Client: The target is a WYL domain-containing protein from Actinomycetes: MSCVEPTGDPVHRPEGFDLAESWREIADEVDRRRTPLEIQAICVPHGIGLLRMGLGDRLEVGGSTADGRIEVVIRGYNEHTLAGELAGLIEWLEVTGPPGVRDHLASIGNALVERYG

The starting nanobody is: QVQLVESGGGLVQAGGSLRLSCAASGFLENVWRMEWYRQAPGKEREGVASIFASGHGTRYADSVKGRFTISRDNAKNTVYLQMNSLKPEDTAVYYCNVKAWGEGGYTYYYWGQGTQVTVSA

A model of the two together, with the target as the first chain:
């Protein structure tokens, strides 16, 4: 028996749904239990679609910063897996917090240079 | 222990205004998001407004857009909810929620005790 509860399933709720219902506490509780890690980042606008395709409902899109980039929150199950995903998004995404995740990304970068450089 | 304390609730007639405040009773580090939730009798708790610690990224429930404004004072670690044009359906206990980074990138949640808002017809 498989206990899989897909992130982002089934729906990024369409325009027209009540946002208050999208924020139901039950949904927030479930997200926390399955993907307890949250990170904040800024994303170039044209990268939002790519992030959504790869991250699904683990991606929360916020507002624009002064330089036109978009603040986002990305949820993950554990730091190792999430850091790997974030490293792959470097072209579109800059992690702004927490500091430990930024340090982990730097370590991945150093390791990649050591292995392949 | 850190406690969040909401204040500013009360009884008000429809069309009136209230300003809620949420202040930490101790020191909070690594705060990245502050939110207001509400729960009416017999209903599930629902999100009302959210703001990132950066000051960007405000979000509102559709039912309150244009009437409520979330704001913050970084120097005091205080979040506010200005509620205008209140309606009876806004009657609820309002809760402050603060999210802070913990170890390993986990988010810790802090909840206030709640403050009652009652809007009479």
């Amino acid at each position: 028996m498989s206990c899989v509860e897909p992130t982002g399933d089934p729906v990024h709720r369409p325009e027209g749904f009540d946002l208050a219902e999208s924020w139901r506490e039950i949904a927030d509780e479930v997200d926390r239990r399955r993907t307890p890690l949250e990170i904040q980042a800024i994303c170039v606008p044209h990268g939002i679609g790519l992030l959504r395709m790869g991250l699904g409902d683990r991606l929360e899109v916020g507002g624009s910063t002064a330089d036109g980039r978009i603040e986002v929150v990305i949820r993950g199950y554990n730091e190792h897996t999430l850091a790997g995903e974030l490293a792959g998004l470097i072209e579109w995404l800059e992690v702004t917090g927490p500091p430990g995740v930024r340090d982990h990304l730097a370590s991945i970068g150093n390791a990649l240079v050591e292995r392949y450089g | 222990q850190v406690q969040l304390v909401e204040s500013g609730g009360g009884l008000v007639q429809a069309g009136g205004s209230l300003r809620l405040s949420c202040a930490a009773s101790g020191f909070l580090e690594n705060v990245w998001r502050m939110e207001w939730y509400r729960q009416a009798p017999g209903k599930e708790r629902e999100g009302v407004a959210s703001i990132f610690a950066s000051g960007h990224g405000t979000r509102y429930a559709d039912s309150v857009k244009g009437r409520f404004t979330i704001s913050r004072d970084n120097a005091k670690n205080t979040v506010y909810l200005q509620m205008n044009s209140l309606k009876p359906e806004d009657t609820a206990v309002y809760y402050c929620n603060v999210k802070a980074w913990g170890e390993g990138g986990y988010t810790y949640y802090y909840w206030g005790q709640g403050t009652q808002v009652t809007v009479s017809a």

Consultant: All structures and binding changes here are computed predictions, not experimental observations.

Client: Numbering sequentially, round one puts tyrosine in place of Gly47, a framework residue grazing target Trp23, and phenylalanine in place of Tyr106, which rests on target Pro36 and Leu37 from CDR3. Predicted binding stays about equal: true or false?

Consultant: False; it is predicted to weaken, with no reliable pose. Added bulk or the missing hydroxyl could be responsible. The start remains the working design.

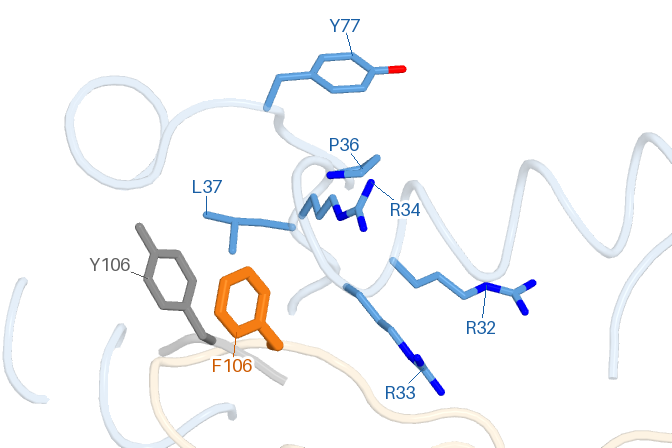
Phenylalanine in place of Tyr106 near target Pro36 and Leu37, with the old side chain gray, the new orange and the target blue. These views use one predicted model apiece and draw its polar contacts as dashes; the description keeps to bonds found in a majority of the models.

Client: Next come glycine in place of Ser50 in CDR2, which brushes target Trp23, and alanine in place of Gly104 in CDR3, which brushes target Leu37 and Glu79. Gain, loss or neutral?

Consultant: A large predicted loss, without a dependable pose. Such light contacts don't explain it, though adding or removing glycine can alter backbone shape.

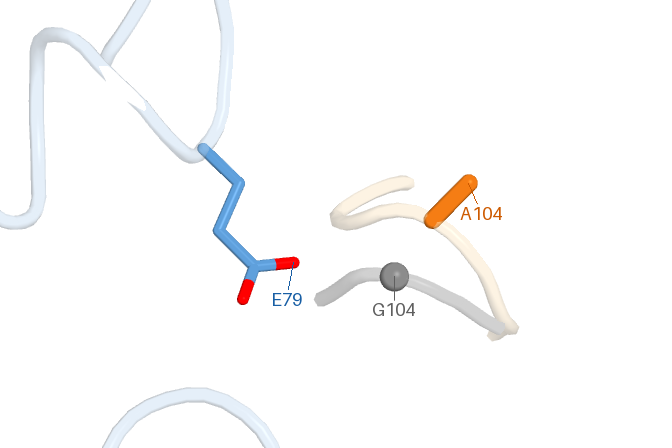
Alanine in place of Gly104 near target Glu79, overlaid on the earlier pose.

Client: Do isoleucine in place of Phe52 and tyrosine in place of Thr107 improve binding? Phe52 lies against target Glu71 and Val73, and Thr107 hydrogen-bonds to target Glu38.

Consultant: No, predicted binding falls sharply and the placement is uncertain. Isoleucine may fit the target's strands less well than a flat ring, and tyrosine may be too long for threonine's bond.

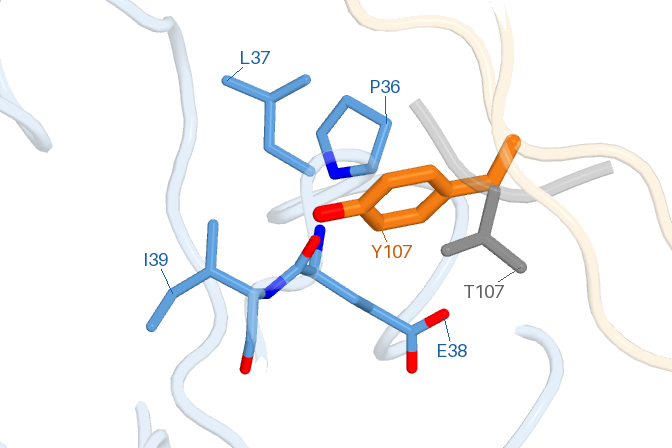
Tyrosine in place of Thr107 near target Glu38, overlaid on the earlier pose.

Client: With aspartate in place of Trp101 and histidine in place of Gly105, would binding strengthen? Trp101 covers target Glu38, Ile39, Gly97 and Pro98; Gly105 skims target Leu37, Glu38 and Pro98.

Consultant: No, it is expected to weaken greatly, and no credible pose emerges. Trading a broad ring for a negative charge beside target Glu38 is a plausible cause, though histidine may contribute.

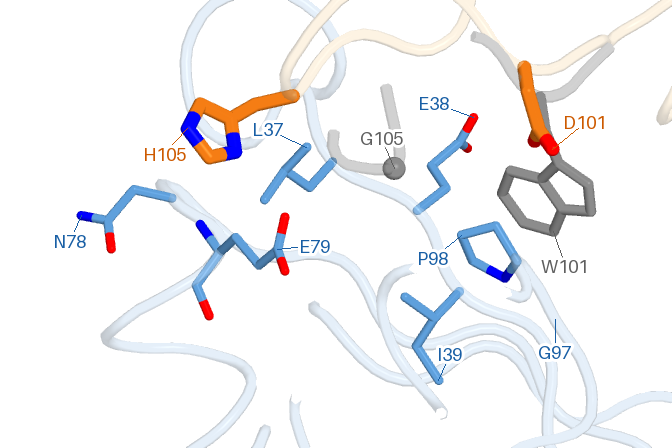
Aspartate in place of Trp101 and histidine in place of Gly105 near target Glu38 and Pro98, overlaid on the earlier pose.

Client: Take glycine in place of Glu46, a framework residue without lasting contact, and phenylalanine in place of Tyr109, which grazes target Glu38. This variant and the working design bind about equally: true or false?

Consultant: False; the variant is predicted to bind worse. The binder shifts: Gly46 brushes target Ala20 and Glu21, Phe109 meets target Thr7 and Arg32, and Phe52 gains target Gly62. These extra contacts don't account for the decline.

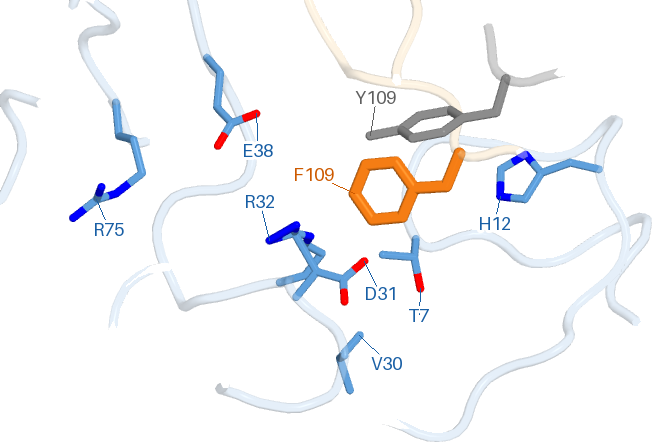
Phenylalanine in place of Tyr109 near target Thr7 and Arg32.

Client: How would you label tyrosine in place of Ser54 with leucine in place of Thr107? The old residues hydrogen-bond to target Glu71 and Glu38, respectively.

Consultant: A heavy predicted loss, with no trustworthy pose. Both small hydroxyl side chains give way to bulky ones, probably poorer partners for those carboxylates.

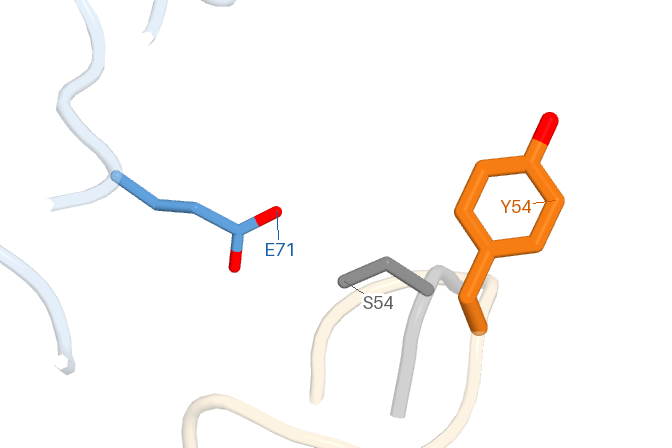
Tyrosine in place of Ser54 near target Glu71, overlaid on the earlier pose.

Client: Does glycine in place of Ser54, target Glu71's partner, help alongside asparagine in place of Gly104, which skims target Leu37 and Glu79?

Consultant: No, modelled binding is far worse and the pose unresolved. Glycine cannot make serine's side-chain bond, and asparagine might disturb the CDR3 turn.

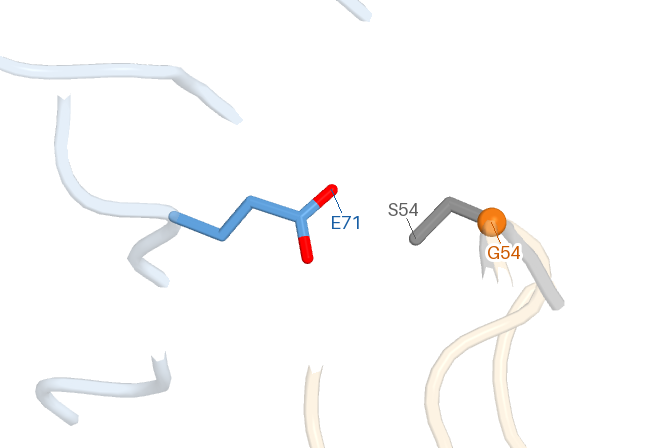
Glycine in place of Ser54 near target Glu71, overlaid on the earlier pose.

Client: Would binding strengthen with threonine in place of Glu46, which has no regular partner, and aspartate in place of Ser54, which bonds to target Glu71?

Consultant: No, it is predicted to weaken. In a shifted pose, Thr46 meets target Ala20 and Tyr106 gains target Arg34, but Asp54 sits near target Glu71. Repulsion replacing a hydrogen bond may outweigh those additions.

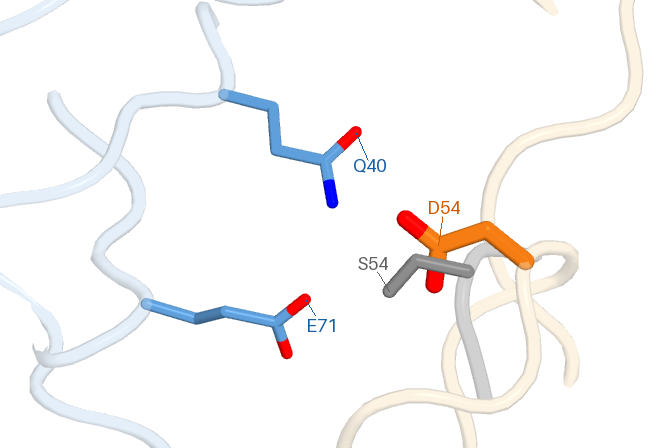
Aspartate in place of Ser54 near target Gln40 and Glu71.

Client: Now tryptophan in place of Ser50, lightly touching target Trp23, and leucine in place of Trp101, lying across target Glu38, Ile39, Gly97 and Pro98. Binding holds level: true or false?

Consultant: False; predicted binding drops steeply, with no convincing pose. Tryptophan may crowd position 50, while leucine offers less flat surface at 101.

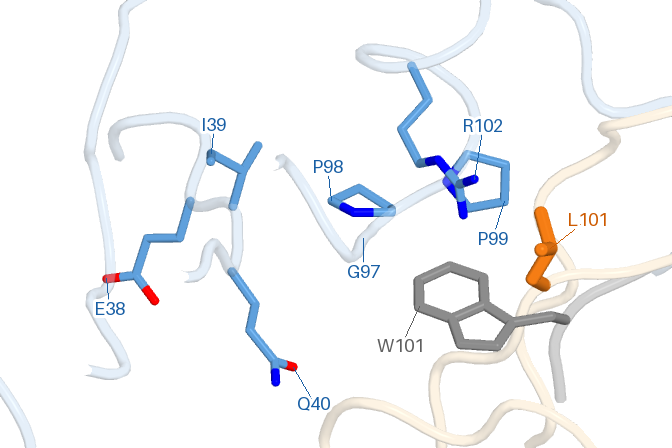
Leucine in place of Trp101 near target Glu38, Ile39 and Pro98.

Client: Gain, loss or neutral for tryptophan in place of Phe52 and tyrosine in place of Trp101? The old rings cover, respectively, target Glu71 and Val73, and the patch around target Glu38 and Pro98.

Consultant: A predicted loss, with the placement unclear. Both positions stay aromatic, so ring shape may matter, but this pair cannot show at which position.

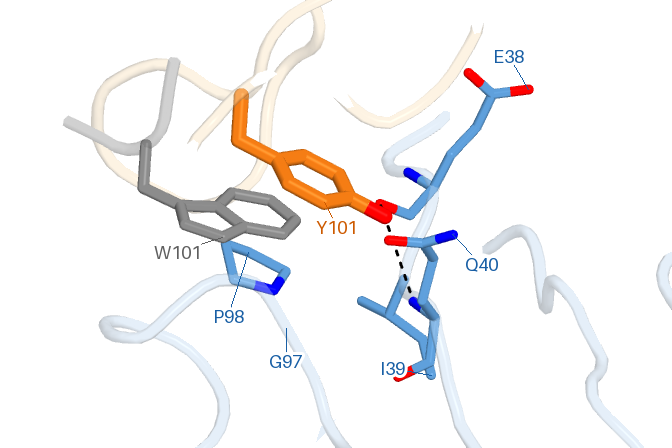
Tyrosine in place of Trp101 near target Glu38, Gln40 and Pro98.

Client: Is binding better with aspartate in place of Gly47, which brushes target Trp23, and leucine in place of Tyr106, which contacts target Pro36 and Leu37?

Consultant: No, it is computed to be worse, without a settled pose. Position 47 may have little room, or target Pro36 may prefer an aromatic neighbor.

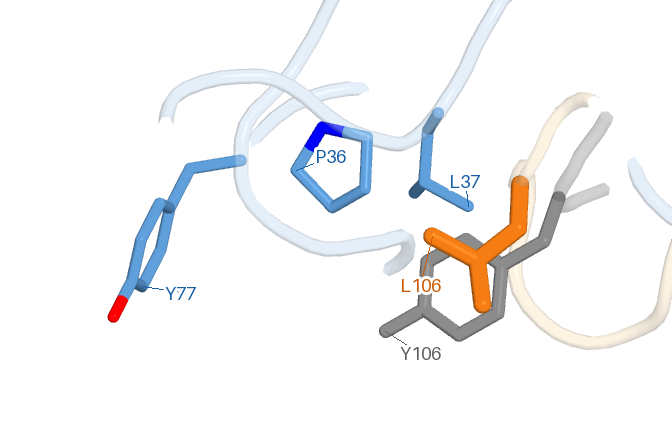
Leucine in place of Tyr106 near target Pro36 and Leu37, overlaid on the earlier pose.

Client: Would arginine in place of Gly104 and phenylalanine in place of Tyr106 strengthen binding? Gly104 grazes target Leu37 and Glu79; Tyr106 leans on target Pro36 and Leu37.

Consultant: No, it is predicted to weaken severely, with no reliable pose. Every pair replacing Gly104 has fared badly, hinting that this turn needs glycine's flexibility.

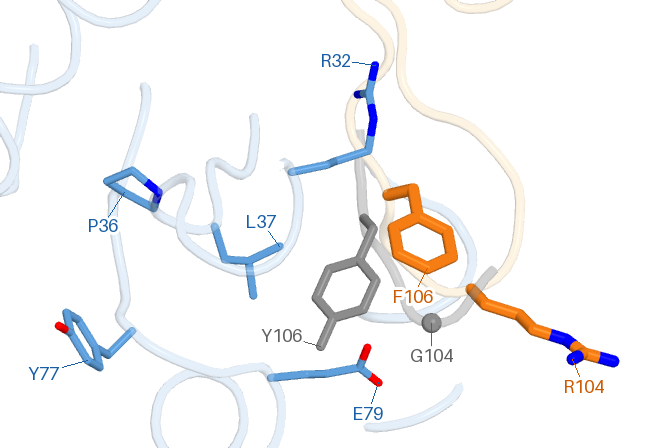
Arginine in place of Gly104 and phenylalanine in place of Tyr106 near target Pro36, Leu37 and Glu79.

Client: Consider asparagine in place of Tyr108, which has no consistent contact, and asparagine in place of Tyr109, which brushes target Glu38. Binding is about unchanged: true or false?

Consultant: False; it is predicted to improve, and this becomes the working design. The pose shifts, yet neither asparagine holds a steady contact, so their contacts don't explain the gain. Shedding bulk may let CDR3 settle more comfortably.

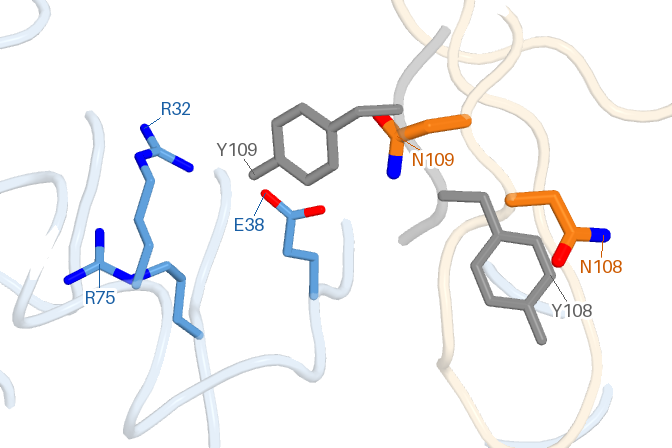
Asparagines in place of Tyr108 and Tyr109 near target Arg32, Glu38 and Arg75.

Client: How would you label tyrosine in place of Trp101 with asparagine in place of Gly105? Trp101 now covers target Glu38, Ile39, Gln40, Gly97 and Pro98, and Gly105 shares a backbone hydrogen bond with target Glu38.

Consultant: A predicted gain, and both changes join the working design. With another shift, Tyr101 hydrogen-bonds to the backbone of target Glu38 and Gln40 while still packing against target Glu38, Gly97 and Pro98. Asn105 bonds to target Glu79 and nestles against target Pro98, Gly100 and Val101, where a helix begins.

Satisfying those polar groups while retaining a ring probably helps. Neither change earns sole credit, and Tyr101 appeared earlier in a losing pair, so context seems important.

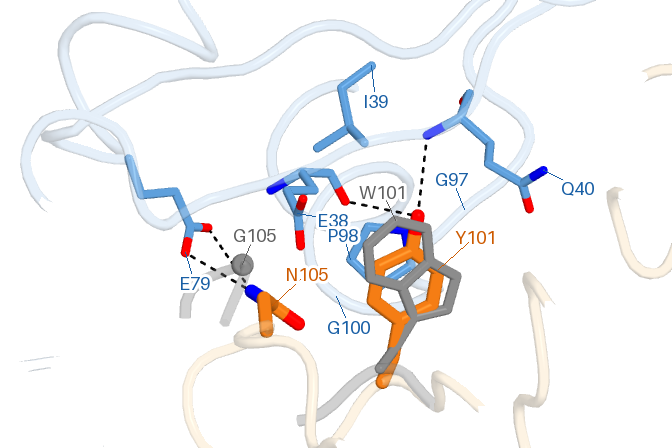
Tyrosine in place of Trp101 and asparagine in place of Gly105 near target Glu38, Gln40 and Glu79, with the old binder overlaid on the new pose.

Client: Do valine in place of Phe52, which contacts target Glu71 and Val73, and arginine in place of Tyr106, which contacts target Pro36 and Leu37, improve on that?

Consultant: No, predicted binding is much worse and the pose uncertain. Two packing rings disappear, and valine may be too short to fill phenylalanine's space.

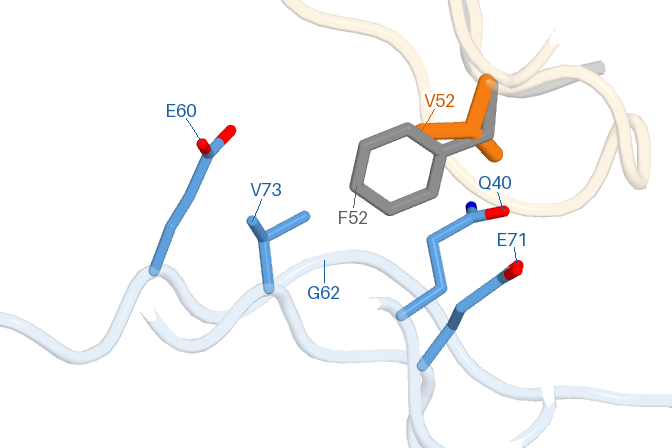
Valine in place of Phe52 near target Glu71 and Val73, overlaid on the earlier pose.

Client: Would lysine in place of Phe52 and tyrosine in place of Asn105 strengthen binding? Phe52 rests on target Glu71 and Val73; Asn105 bonds to target Glu79 beside target Pro98, Gly100 and Val101.

Consultant: No, a major weakening is expected, with no dependable pose. Lysine may pack poorly despite the nearby acid, and tyrosine may overfill asparagine's niche.

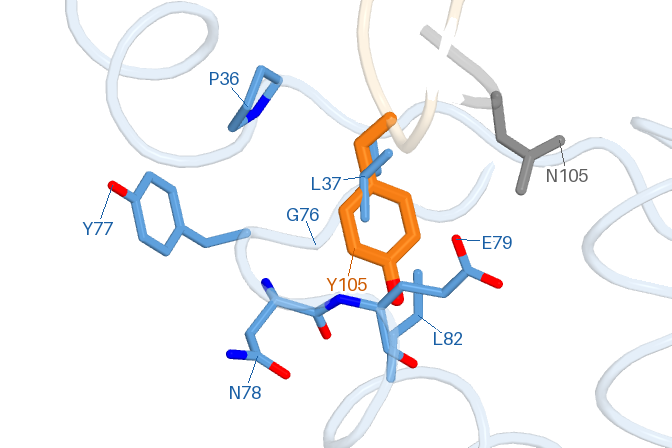
Tyrosine in place of Asn105 near target Leu37 and Glu79, overlaid on the earlier pose.

Client: Next are tyrosine in place of Phe52, against target Glu71 and Val73, and tryptophan in place of Lys99, near the like-charged target Arg24. Binding stays similar: true or false?

Consultant: False; it is predicted to be far worse, with no credible pose. Any relief from repulsion seems outweighed, perhaps by crowding from tryptophan or the added hydroxyl.

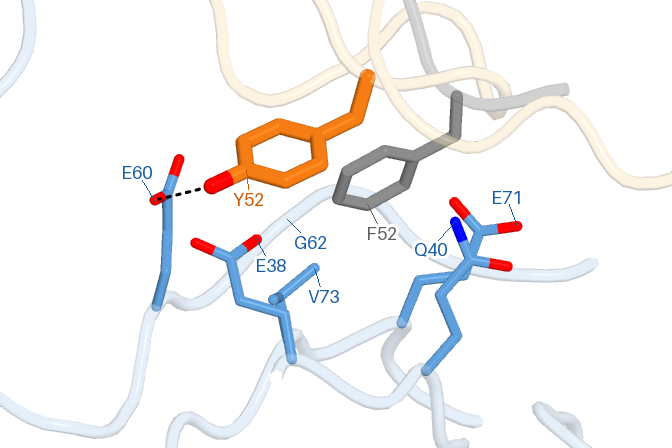
Tyrosine in place of Phe52 near target Glu60, Glu71 and Val73.

Client: Gain, loss or neutral for glycine in place of Ser54, bonded to target Glu71, with arginine in place of Tyr106, lying on target Pro36 and Leu37?

Consultant: A predicted loss. In the shifted pose, Arg106 keeps both neighbors, while Gly54 loses steady contact and the binder's Gly57 backbone bonds to target Glu71 instead. These substitutes may be less effective than the original hydroxyl and ring.

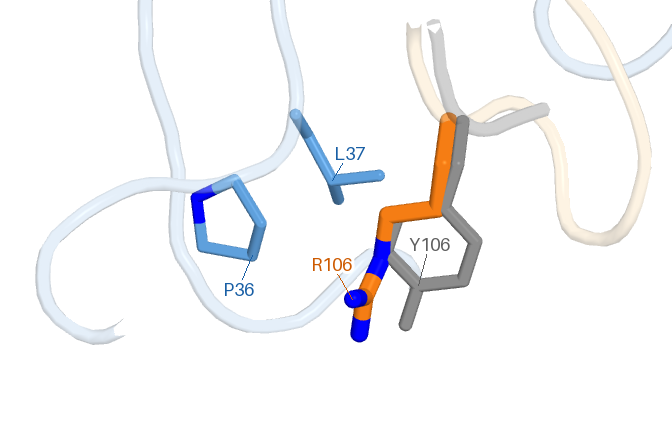
Arginine in place of Tyr106 near target Pro36 and Leu37.

Client: Does serine in place of Gly47, which grazes target Trp23, help alongside leucine in place of Asn109, which has no stable contact?

Consultant: No, predicted binding falls a long way. Ser47 finds no lasting partner and Leu109 only skims target Arg32. The binder moves, separating Ser50 from target Trp23 and Asn105 from target Val101, and breaking His56's bond to the target's Ser64 backbone. Those indirect losses probably explain the drop.

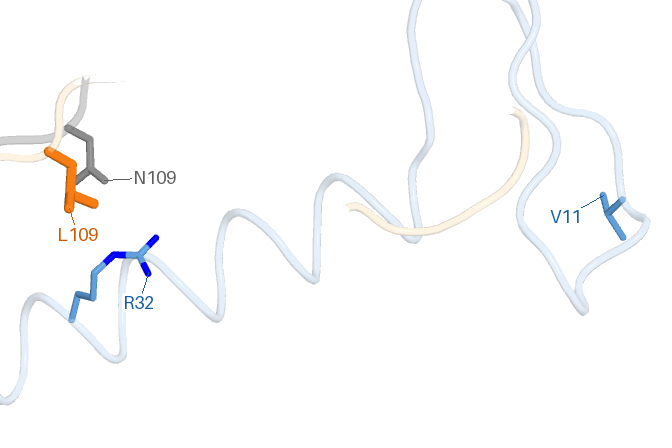
Leucine in place of Asn109 near target Val11 and Arg32.

Client: Which design comes out best overall?

Consultant: The one carrying Tyr101, Asn105, Asn108 and Asn109. It is predicted to bind far better than the start, with moderate confidence in its interface: QVQLVESGGGLVQAGGSLRLSCAASGFLENVWRMEWYRQAPGKEREGVASIFASGHGTRYADSVKGRFTISRDNAKNTVYLQMNSLKPEDTAVYYCNVKAYGEGNYTNNYWGQGTQVTVSA

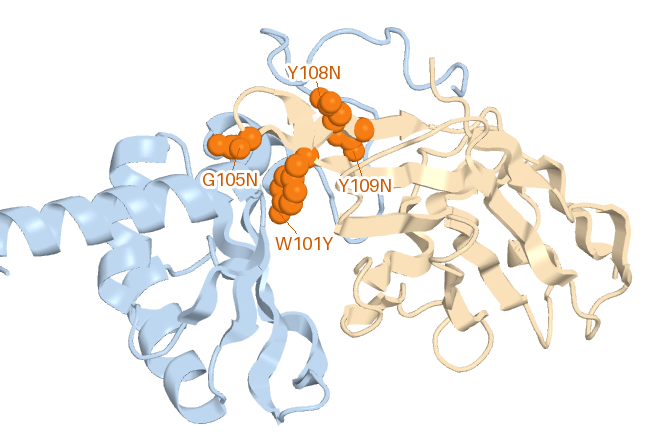
The final complex, with the target pale blue, the binder pale orange and side chains differing from the start as orange spheres.

Client: What does this target want from a binder?

Consultant: The predictions favor rings against its exposed strands and adjoining loops: binder Trp32 on target Glu38, Gln40 and Val73, Phe52 on target Glu71 and Val73, Tyr101 bonding to the strand backbone, and Tyr106 on target Pro36 and Leu37.

They also favor compact hydrogen-bond donors, with binder Ser54, Asn105 and Thr107 serving target Glu71, Glu79 and Glu38, respectively. Binder Arg33 and Arg59 form salt bridges with target Glu60, Glu35 and Tyr37 engage target Arg24, and His56 bonds to the target backbone at Gly63 and Ser64, though none of these was varied.

Changes always came in pairs, so individual preferences are inferences. On the binder, the predictions favor keeping Gly47, Ser50 and Gly104, with small polar residues at 108 and 109. They argue against replacing Phe52, enlarging the compact donors, dropping the ring at 101, or putting negative charge beside target Glu38 or Glu71.